The site on this four-helix bundle protein from an unclassified Chloroflexota bacterium poses an awkward chemical problem. It is mostly helical surface, crowded with glutamates and aspartates around a few leucines and a proline. A binder has to cover the nonpolar parts without stranding carboxylates away from water.

The target sequence is: MGQALAPPQKAIHSYEDIEAFQRAMTLLKPIHELALSLPDYERFDLASQMRRACKSIPANIAEGYGKKRSAKDFRSYLANALGSTNELLVHLQIAQSLGYIKVEESETLIDDYRIVGKQLTRLMERWR

The starting nanobody is: QVQLQESGGGLVQAGSSLRLACAATGSISSIFYMGWYRQAPGKQRGMVAIIFSWGRTKYADSVKGRFTISRDNAKNTVYLQMNSLKPEDTATYYCHANAFGSDGGDGRLQDYWGQGTQVTVSS

The two are predicted to dock like this:
Amino acid sequence: MGQALAPPQKAIHSYEDIEAFQRAMTLLKPIHELALSLPDYERFDLASQMRRACKSIPANIAEGYGKKRSAKDFRSYLANALGSTNELLVHLQIAQSLGYIKVEESETLIDDYRIVGKQLTRLMERWR
Amino acid sequence: QVQLQESGGGLVQAGSSLRLACAATGSISSIFYMGWYRQAPGKQRGMVAIIFSWGRTKYADSVKGRFTISRDNAKNTVYLQMNSLKPEDTATYYCHANAFGSDGGDGRLQDYWGQGTQVTVSS
């Protein structure tokens, strides 16, 4: 591993330094607010699933970082975080399709979670 | 109820700057996003700039690089800095908020609009 063909990455000294973690944390509050705006009959269904999925993303990143000496283990947890990211994207699309939320309420959150997904994929590809 | 008060409009020459402000007051529990829409005579109201509660911004292509939206979270106030104004920016500018009103029945996000402020840009 003596070749540096790309610019050095920003140093990671804690899971809190991971860009995907930072972005996922900033999105927790707007997801919880959007979930609150769903009809009452969704409180323990779609809304609950949205709340669980958005928390799972930073939690899996942090847990995987604790096992980072094994690249395989870290990447497995990052893949779980990516899975939860995709799940949440689907929940937002479902809420929009059912008419619970408007495009303006969902579109920018969807775009930001796509960025989280790209950041997770890039981290998985580079972690050895 | 919820009130949006715009300020800062006026008549200016092309190339000038203006800064719009919009304060949200009244029975608001939280704001999901705020922004500015504009409507010229005979046109539909269109988005100009939006700022979301987590800081993400969105701009119409026609104003990118010239307009900047910002927010003072402590005061539920947004600002639109409009630089390099052009005659085609002439319109009534409306403040908009998508927010929870504390007097709403279902706890749903609602849309609130200001009365509008005129911006006129002369050649």
């Amino acid at each position: 591993m003596g070749q540096a063909l790309a610019p050095p990455q920003k140093a990671i000294h804690s899971y809190e330094d991971i860009e995907a973690f930072q972005r996922a944390m900033t999105l927790l509050k707007p997801i919880h607010e959007l979930a609150l705006s769903l009809p009452d009959y969704e409180r323990f269904d779609l809304a609950s699933q949205m709340r669980r999925a958005c928390k799972s993303i930073p939690a899996n990143i942090a847990e995987g970082y604790g096992k980072k000496r094994s690249a395989k283990d870290f990447r497995s947890y990052l893949a779980n975080a990516l899975g939860s990211t995709n799940e949440l994207l689907v929940h937002l699309q479902i809420a929009q399709s059912l008419g619970y939320i408007k495009v303006e309420e969902s579109e920018t959150l969807i775009d930001d979670y796509r960025i989280v997904g790209k950041q997770l994929t890039r981290l998985m590809e580079r972690w050895r | 109820q919820v009130q949006l008060q715009e300020s800062g409009g006026g008549l200016v020459q092309a190339g000038s700057s203006l800064r719009l402000a919009c304060a949200a007051t009244g029975s608001i529990s939280s704001i999901f996003y705020m922004g500015w829409y504009r409507q010229a005579p005979g046109k539909q109201r269109g988005m100009v700039a939006i700022i979301f509660s987590w800081g993400r911004t969105k701009y119409a292509d026609s104003v990118k690089g010239r307009f900047t939206i910002s927010r003072d979270n402590a005061k539920n106030t947004v600002y639109l800095q409009m630089n390099s104004l052009k005659p085609e920016d002439t319109a009534t500018y409306y403040c908009h908020a998508n927010a929870f009103g504390s007097d709403g029945g279902d706890g749903r996000l609602q849309d609130y609009w200001g009365q509008g402020t005129q911006v006129t840009v002369s050649s």

Numbering runs sequentially along each chain rather than following an antibody scheme. All structures and effects described here come from computation, and none has been measured at the bench.

At the outset, the binder's Phe32 in CDR1 lies against the target's Pro30, Glu33, Leu34 and Glu105. CDR2 brings Phe52, Trp54, Arg56 and Lys58 to the surface, while CDR3 reaches toward the target's Ser37 and Lys102. Every mutation is in the binder, and each round is compared with the parent sequence, meaning the best design so far.

Round 1 combines N98H and G107P in CDR3, and the pair is predicted to bind better. Asn98 hydrogen-bonds to the target's Glu105; His98 keeps that bond and lays its ring against the target's Lys102. Position 107 only grazes the target before and after, though proline may stiffen the loop. Neither mutation can take sole credit, and both carry forward.

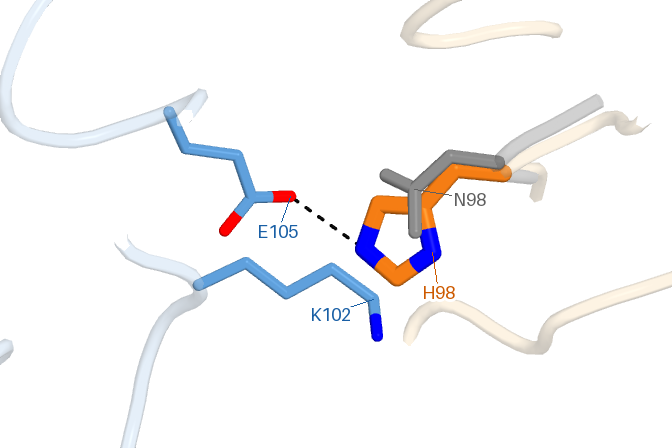
N98H beside the target's Lys102 and Glu105, with the old side chain in gray, the new one in orange and target residues in blue, as in all close-ups. Here and below, any dashes link polar atoms that lie close in one sampled model; the text goes by what most predictions agree on, which may be fewer bonds.

Round 2 adds K58R in CDR2 and F100L in CDR3, and comes out ahead in the prediction. Arg58 retains the lysine's salt bridge to the target's Glu107 and also packs against Glu104 and Glu107, a good use for a broad, flat guanidinium group. Leu100 gives up the phenylalanine's contacts with the target's Glu33 and Leu36 and makes no lasting ones. Both mutations join the parent sequence.

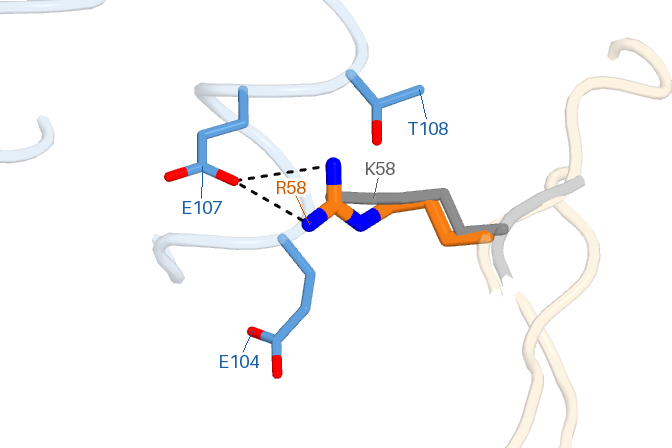
K58R with the target's Glu104, Glu107 and Thr108.

In round 3, F52W with R108K in CDR3 is predicted to bind worse. Phe52 rests on the target's Glu105 and Thr108, whereas Trp52 shifts to Glu104 and Thr108 and hydrogen-bonds to both. Lys108 touches the target's Ser37 as the arginine does. However, the binder's Phe32 loses the target's Leu34, so the new bonds may come at the expense of the surrounding fit. The pair is dropped.

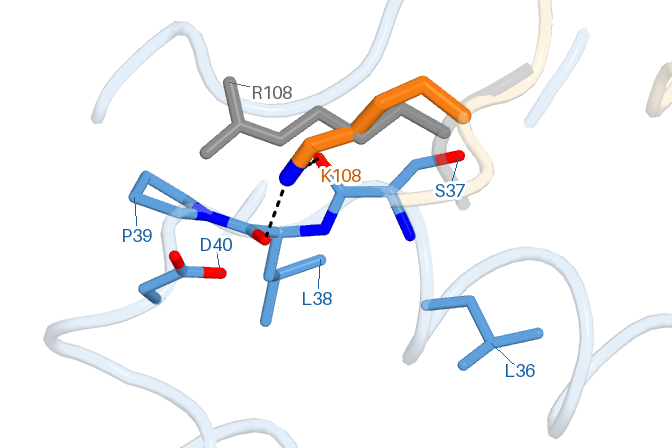
R108K near the target's loop from Leu36 to Asp40.

Round 4 tries Y33R in CDR1 with H98R, which is predicted to be severely damaging. In the parent sequence, Tyr33 and His98 both contact the target's Lys102 and Glu105; the variant has no reliable bound pose. Arginines might seem natural on an acidic surface, but these two would crowd together beside a lysine, a plausible source of repulsion.

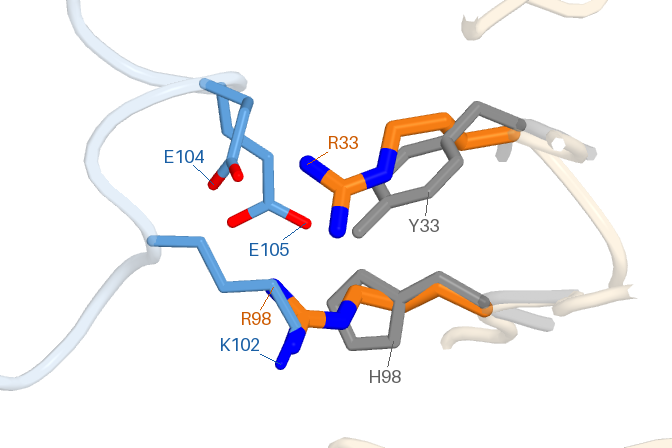
H98R and Y33R laid onto the earlier design's pose, by the target's Lys102, Glu104 and Glu105.

F52I and the CDR3 mutation D111Y, in round 5, come out far behind in the prediction. Ile52 keeps the target's Thr108 but loses Glu105. Tyr111 replaces the salt bridge to the target's Lys102 with packing and hydrogen bonds to Glu105 and the Lys102 backbone. These apparently fail to repay the lost charge pair, the lost ring at position 52, or both.

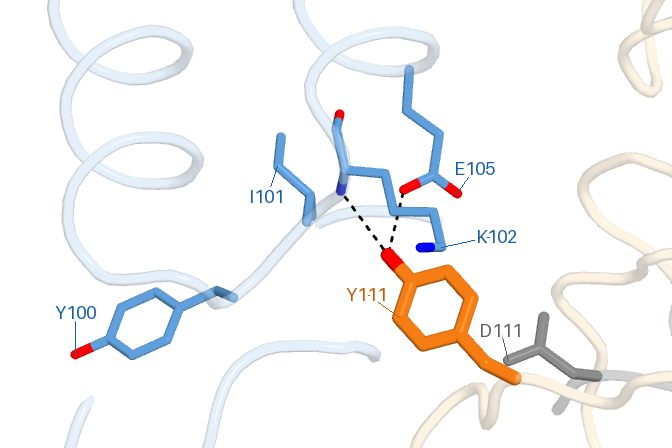
D111Y with the target's Tyr100, Ile101, Lys102 and Glu105.

Round 6 makes W54K alone, and it is predicted to bind much worse. Trp54 covers the target's Leu27, Pro30 and Leu109 while hydrogen-bonding to Asp112. With lysine, the complex cannot be modelled with confidence. Lysine could in principle pair with the aspartate, but it presumably makes a poor cover for the nonpolar patch.

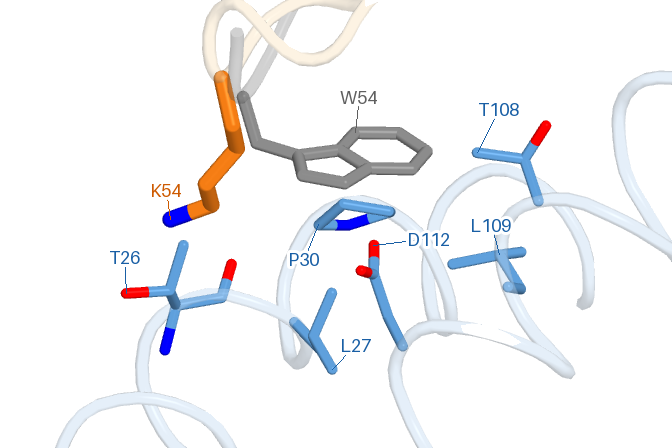
W54K laid onto the earlier design's pose, among the target's Leu27, Pro30, Leu109 and Asp112.

Round 7 is the reversion R58K, which falls behind in the prediction. The salt bridge to the target's Glu107 survives, but the packing on Glu104 and Glu107 goes. This isolates one half of round 2 and suggests that arginine contributes through its shape as well as its charge.

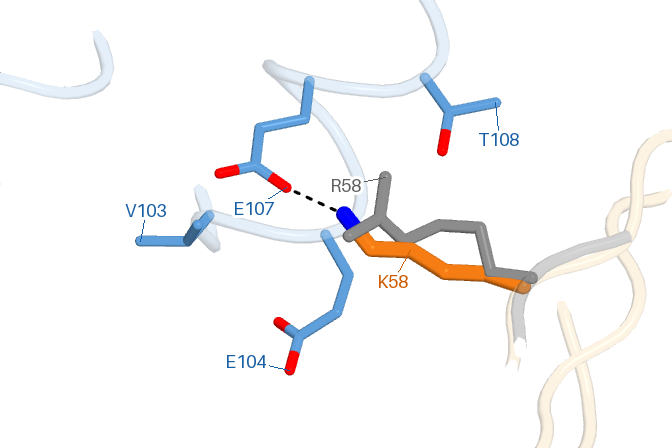
R58K facing the target's Glu104, Glu107 and Thr108.

W54I, in round 8, is predicted to be highly damaging. No dependable pose remains. Isoleucine is hydrophobic enough for the target's Leu27 and Leu109, but it is short, branched and has no side-chain donor for Asp112, so greasiness alone seems insufficient.

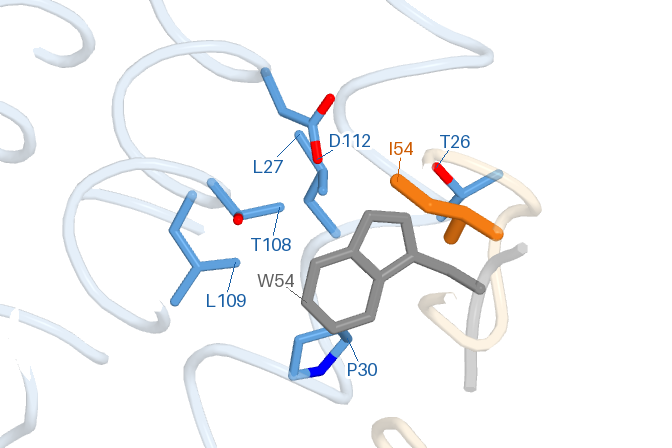
W54I with the target's Leu27, Pro30, Leu109 and Asp112.

Round 9 tests R58H, and the variant is predicted to bind worse. His58 merely brushes the target's Thr108, losing the arginine's packing and its salt bridge to Glu107. A shorter, mostly neutral side chain probably lacks both the reach and the charge, so Arg58 stays.

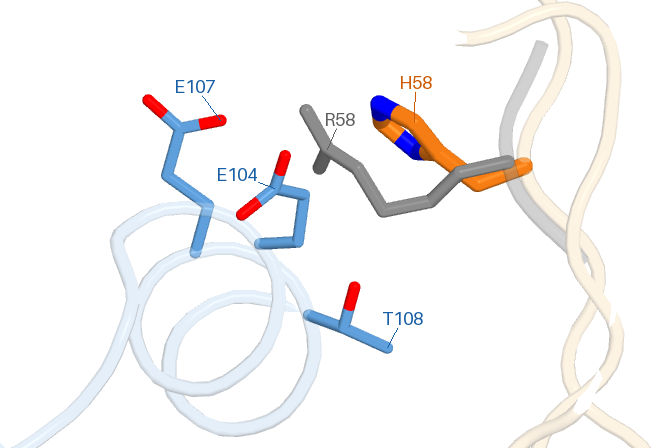
R58H near the target's Glu104, Glu107 and Thr108.

Round 10 pairs Y33R with F52Y and lands far behind in the prediction. The original rings together cover the target's Lys102, Glu105 and Thr108, and the variant finds no convincing placement. Y33R is shared with round 4, which makes it a suspect, but it is not isolated in either case, and the added hydroxyl at position 52 could also matter.

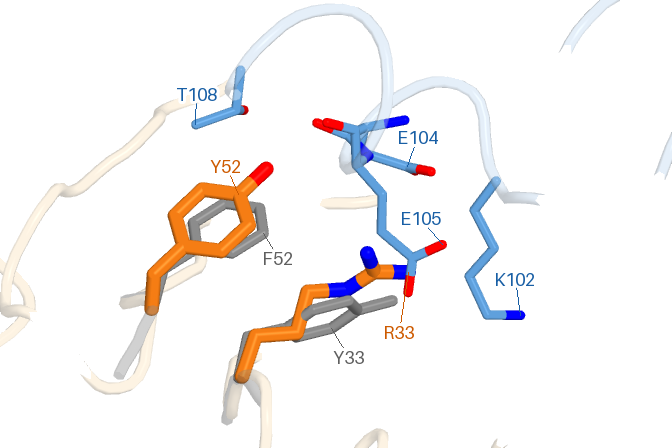
F52Y and Y33R laid onto the earlier design's pose, with the target's Lys102, Glu104, Glu105 and Thr108.

In round 11, F52S with R108F is predicted to bind much worse. Ser52 is too small to keep a steady hold on the target, while Phe108 still touches Ser37. The binder's Phe32 also loses the target's Glu105, and Tyr33 and His98 lose Lys102. Removing the ring at position 52 may unsettle its neighbours, although the loss of Arg108 is an equally open explanation.

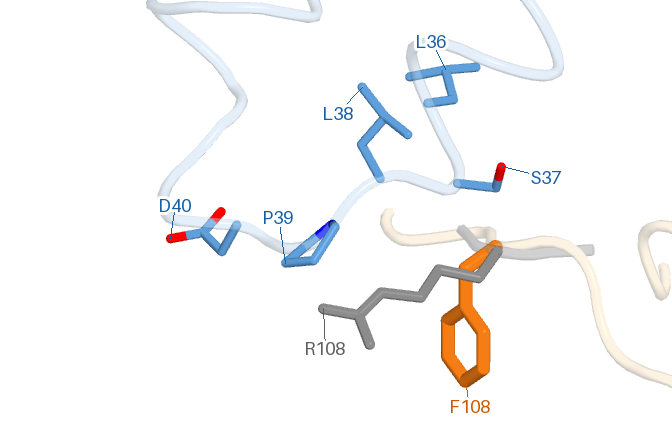
R108F beside the target's Ser37, Pro39 and Asp40.

Round 12 introduces R108N by itself, and the mutation is predicted to be very damaging. The binder no longer settles into a credible pose. Arg108's modest contact with the target's Ser37 does not explain so large an effect. Attraction to the nearby Asp40, or a role in shaping CDR3, is a possibility.

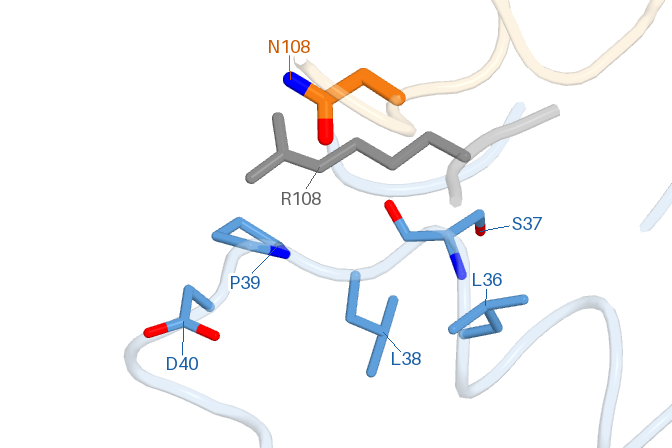
R108N near the target's Ser37, Pro39 and Asp40.

With R56Y, round 13 comes out far behind in the prediction. Tyr56 still packs on the target's Thr108, but exchanges the salt bridge to Asp112 for a hydrogen bond to the target's Asp111. A neutral hydroxyl is likely a poor substitute for a cation beside two carboxylates. Farther off, the binder's Leu109 loses its backbone hydrogen bond to the target's Ser37.

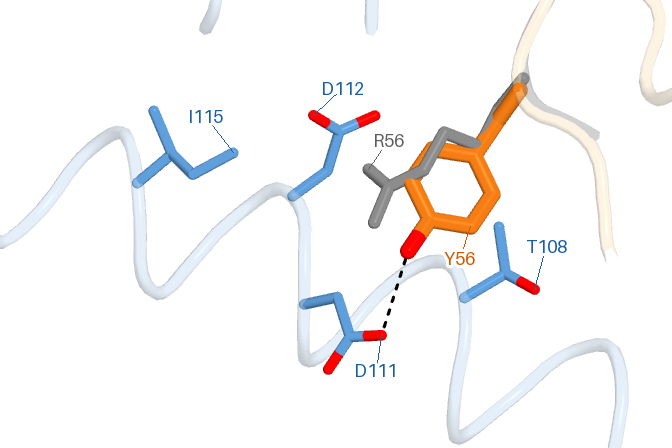
R56Y with the target's Thr108, Asp111, Asp112 and Ile115.

Round 14 makes Y33S, which is predicted to be advantageous. Tyr33 packs on the target's Lys102 and Glu105, whereas Ser33 has no persistent contact, and the binder's Leu109 picks up the target's Glu33. The contacts do not fully account for the gain. Perhaps a small residue relieves crowding or leaves those charges better solvated, which would also fit the poor showing of both Y33R variants. Ser33 enters the parent sequence.

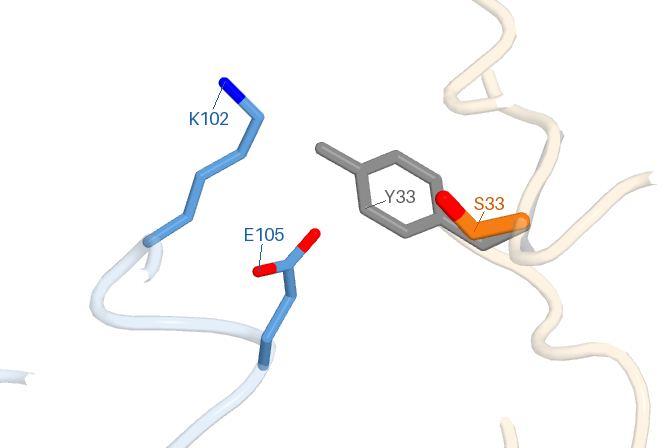
Y33S next to the target's Lys102 and Glu105.

D111S, in round 15, is predicted to bind worse. The binder's Asp111 forms a salt bridge with the target's Lys102, which serine hardly reaches. His98 also loses that lysine, and a new hydrogen bond to it from the binder's His96 does not appear to compensate. As round 5 hints, a negative partner seems to suit it best, so the aspartate is kept.

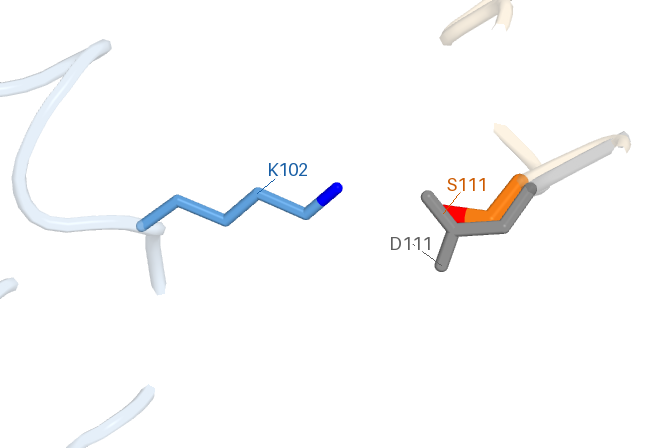
D111S facing the target's Lys102.

Round 16 tries W54M, and the prediction puts it far behind. Again there is no trustworthy pose. Methionine is long, flexible and nonpolar, but it probably cannot reproduce the indole's broad face on the target's Leu27, Pro30 and Leu109, and it offers Asp112 no hydrogen bond.

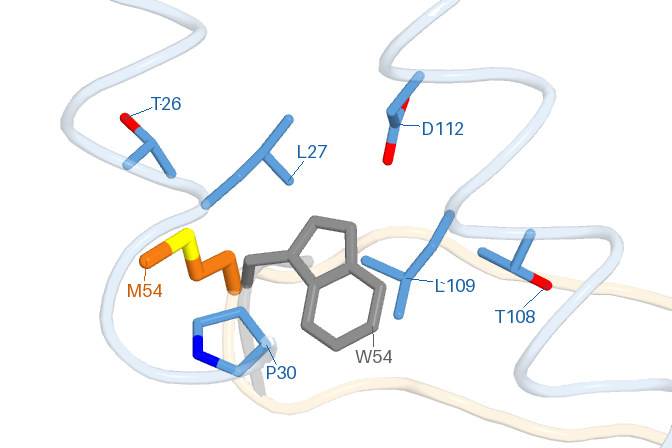
W54M laid onto the earlier design's pose, by the target's Leu27, Pro30, Leu109 and Asp112.

The best design overall is the one from round 14, carrying Y33S, K58R, N98H, F100L and G107P. It has a confidently modelled interface and is predicted to bind far better than the starting nanobody.

Its sequence is: QVQLQESGGGLVQAGSSLRLACAATGSISSIFSMGWYRQAPGKQRGMVAIIFSWGRTRYADSVKGRFTISRDNAKNTVYLQMNSLKPEDTATYYCHAHALGSDGGDPRLQDYWGQGTQVTVSS

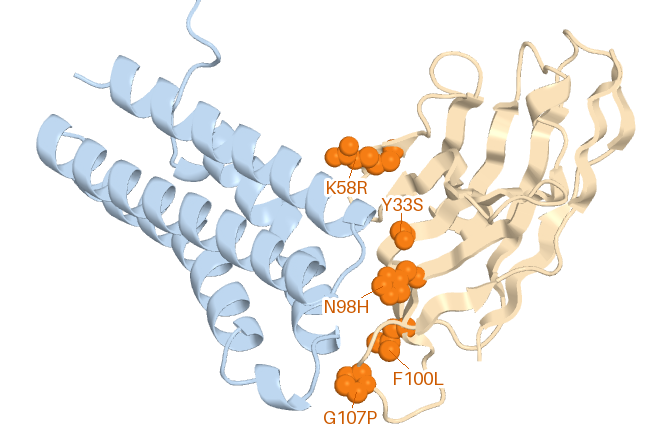
The final complex, with the target in pale blue, the binder in pale orange and side chains that differ from the start as orange spheres.

For this target, the predictions favor aromatic cover bordered by well-placed charges. The binder's Trp54 spans the target's Leu27, Pro30 and Leu109 and donates a hydrogen bond to Asp112, and lysine, isoleucine and methionine all fail to replace it. Phe32 covers the target's Pro30 and Leu34, and Phe52 sits on Glu105 and Thr108, though the former is untested and the latter is only ever changed in pairs.

Around these rings, the predictions favor arginine at binder positions 56, 58 and 108. In the final model these form salt bridges with the target's Asp112, Asp111 and Asp40 respectively, and Arg58 still contacts Glu107. The target's Lys102 is best served by the binder's Asp111, with His98 lying against it and hydrogen-bonding to Glu105. Position 33 does best with a small serine.

The moves that the predictions disfavor are shrinking Trp54, trading salt bridges for neutral hydrogen bonds, and crowding arginines beside the target's Lys102 simply because the wider surface is acidic.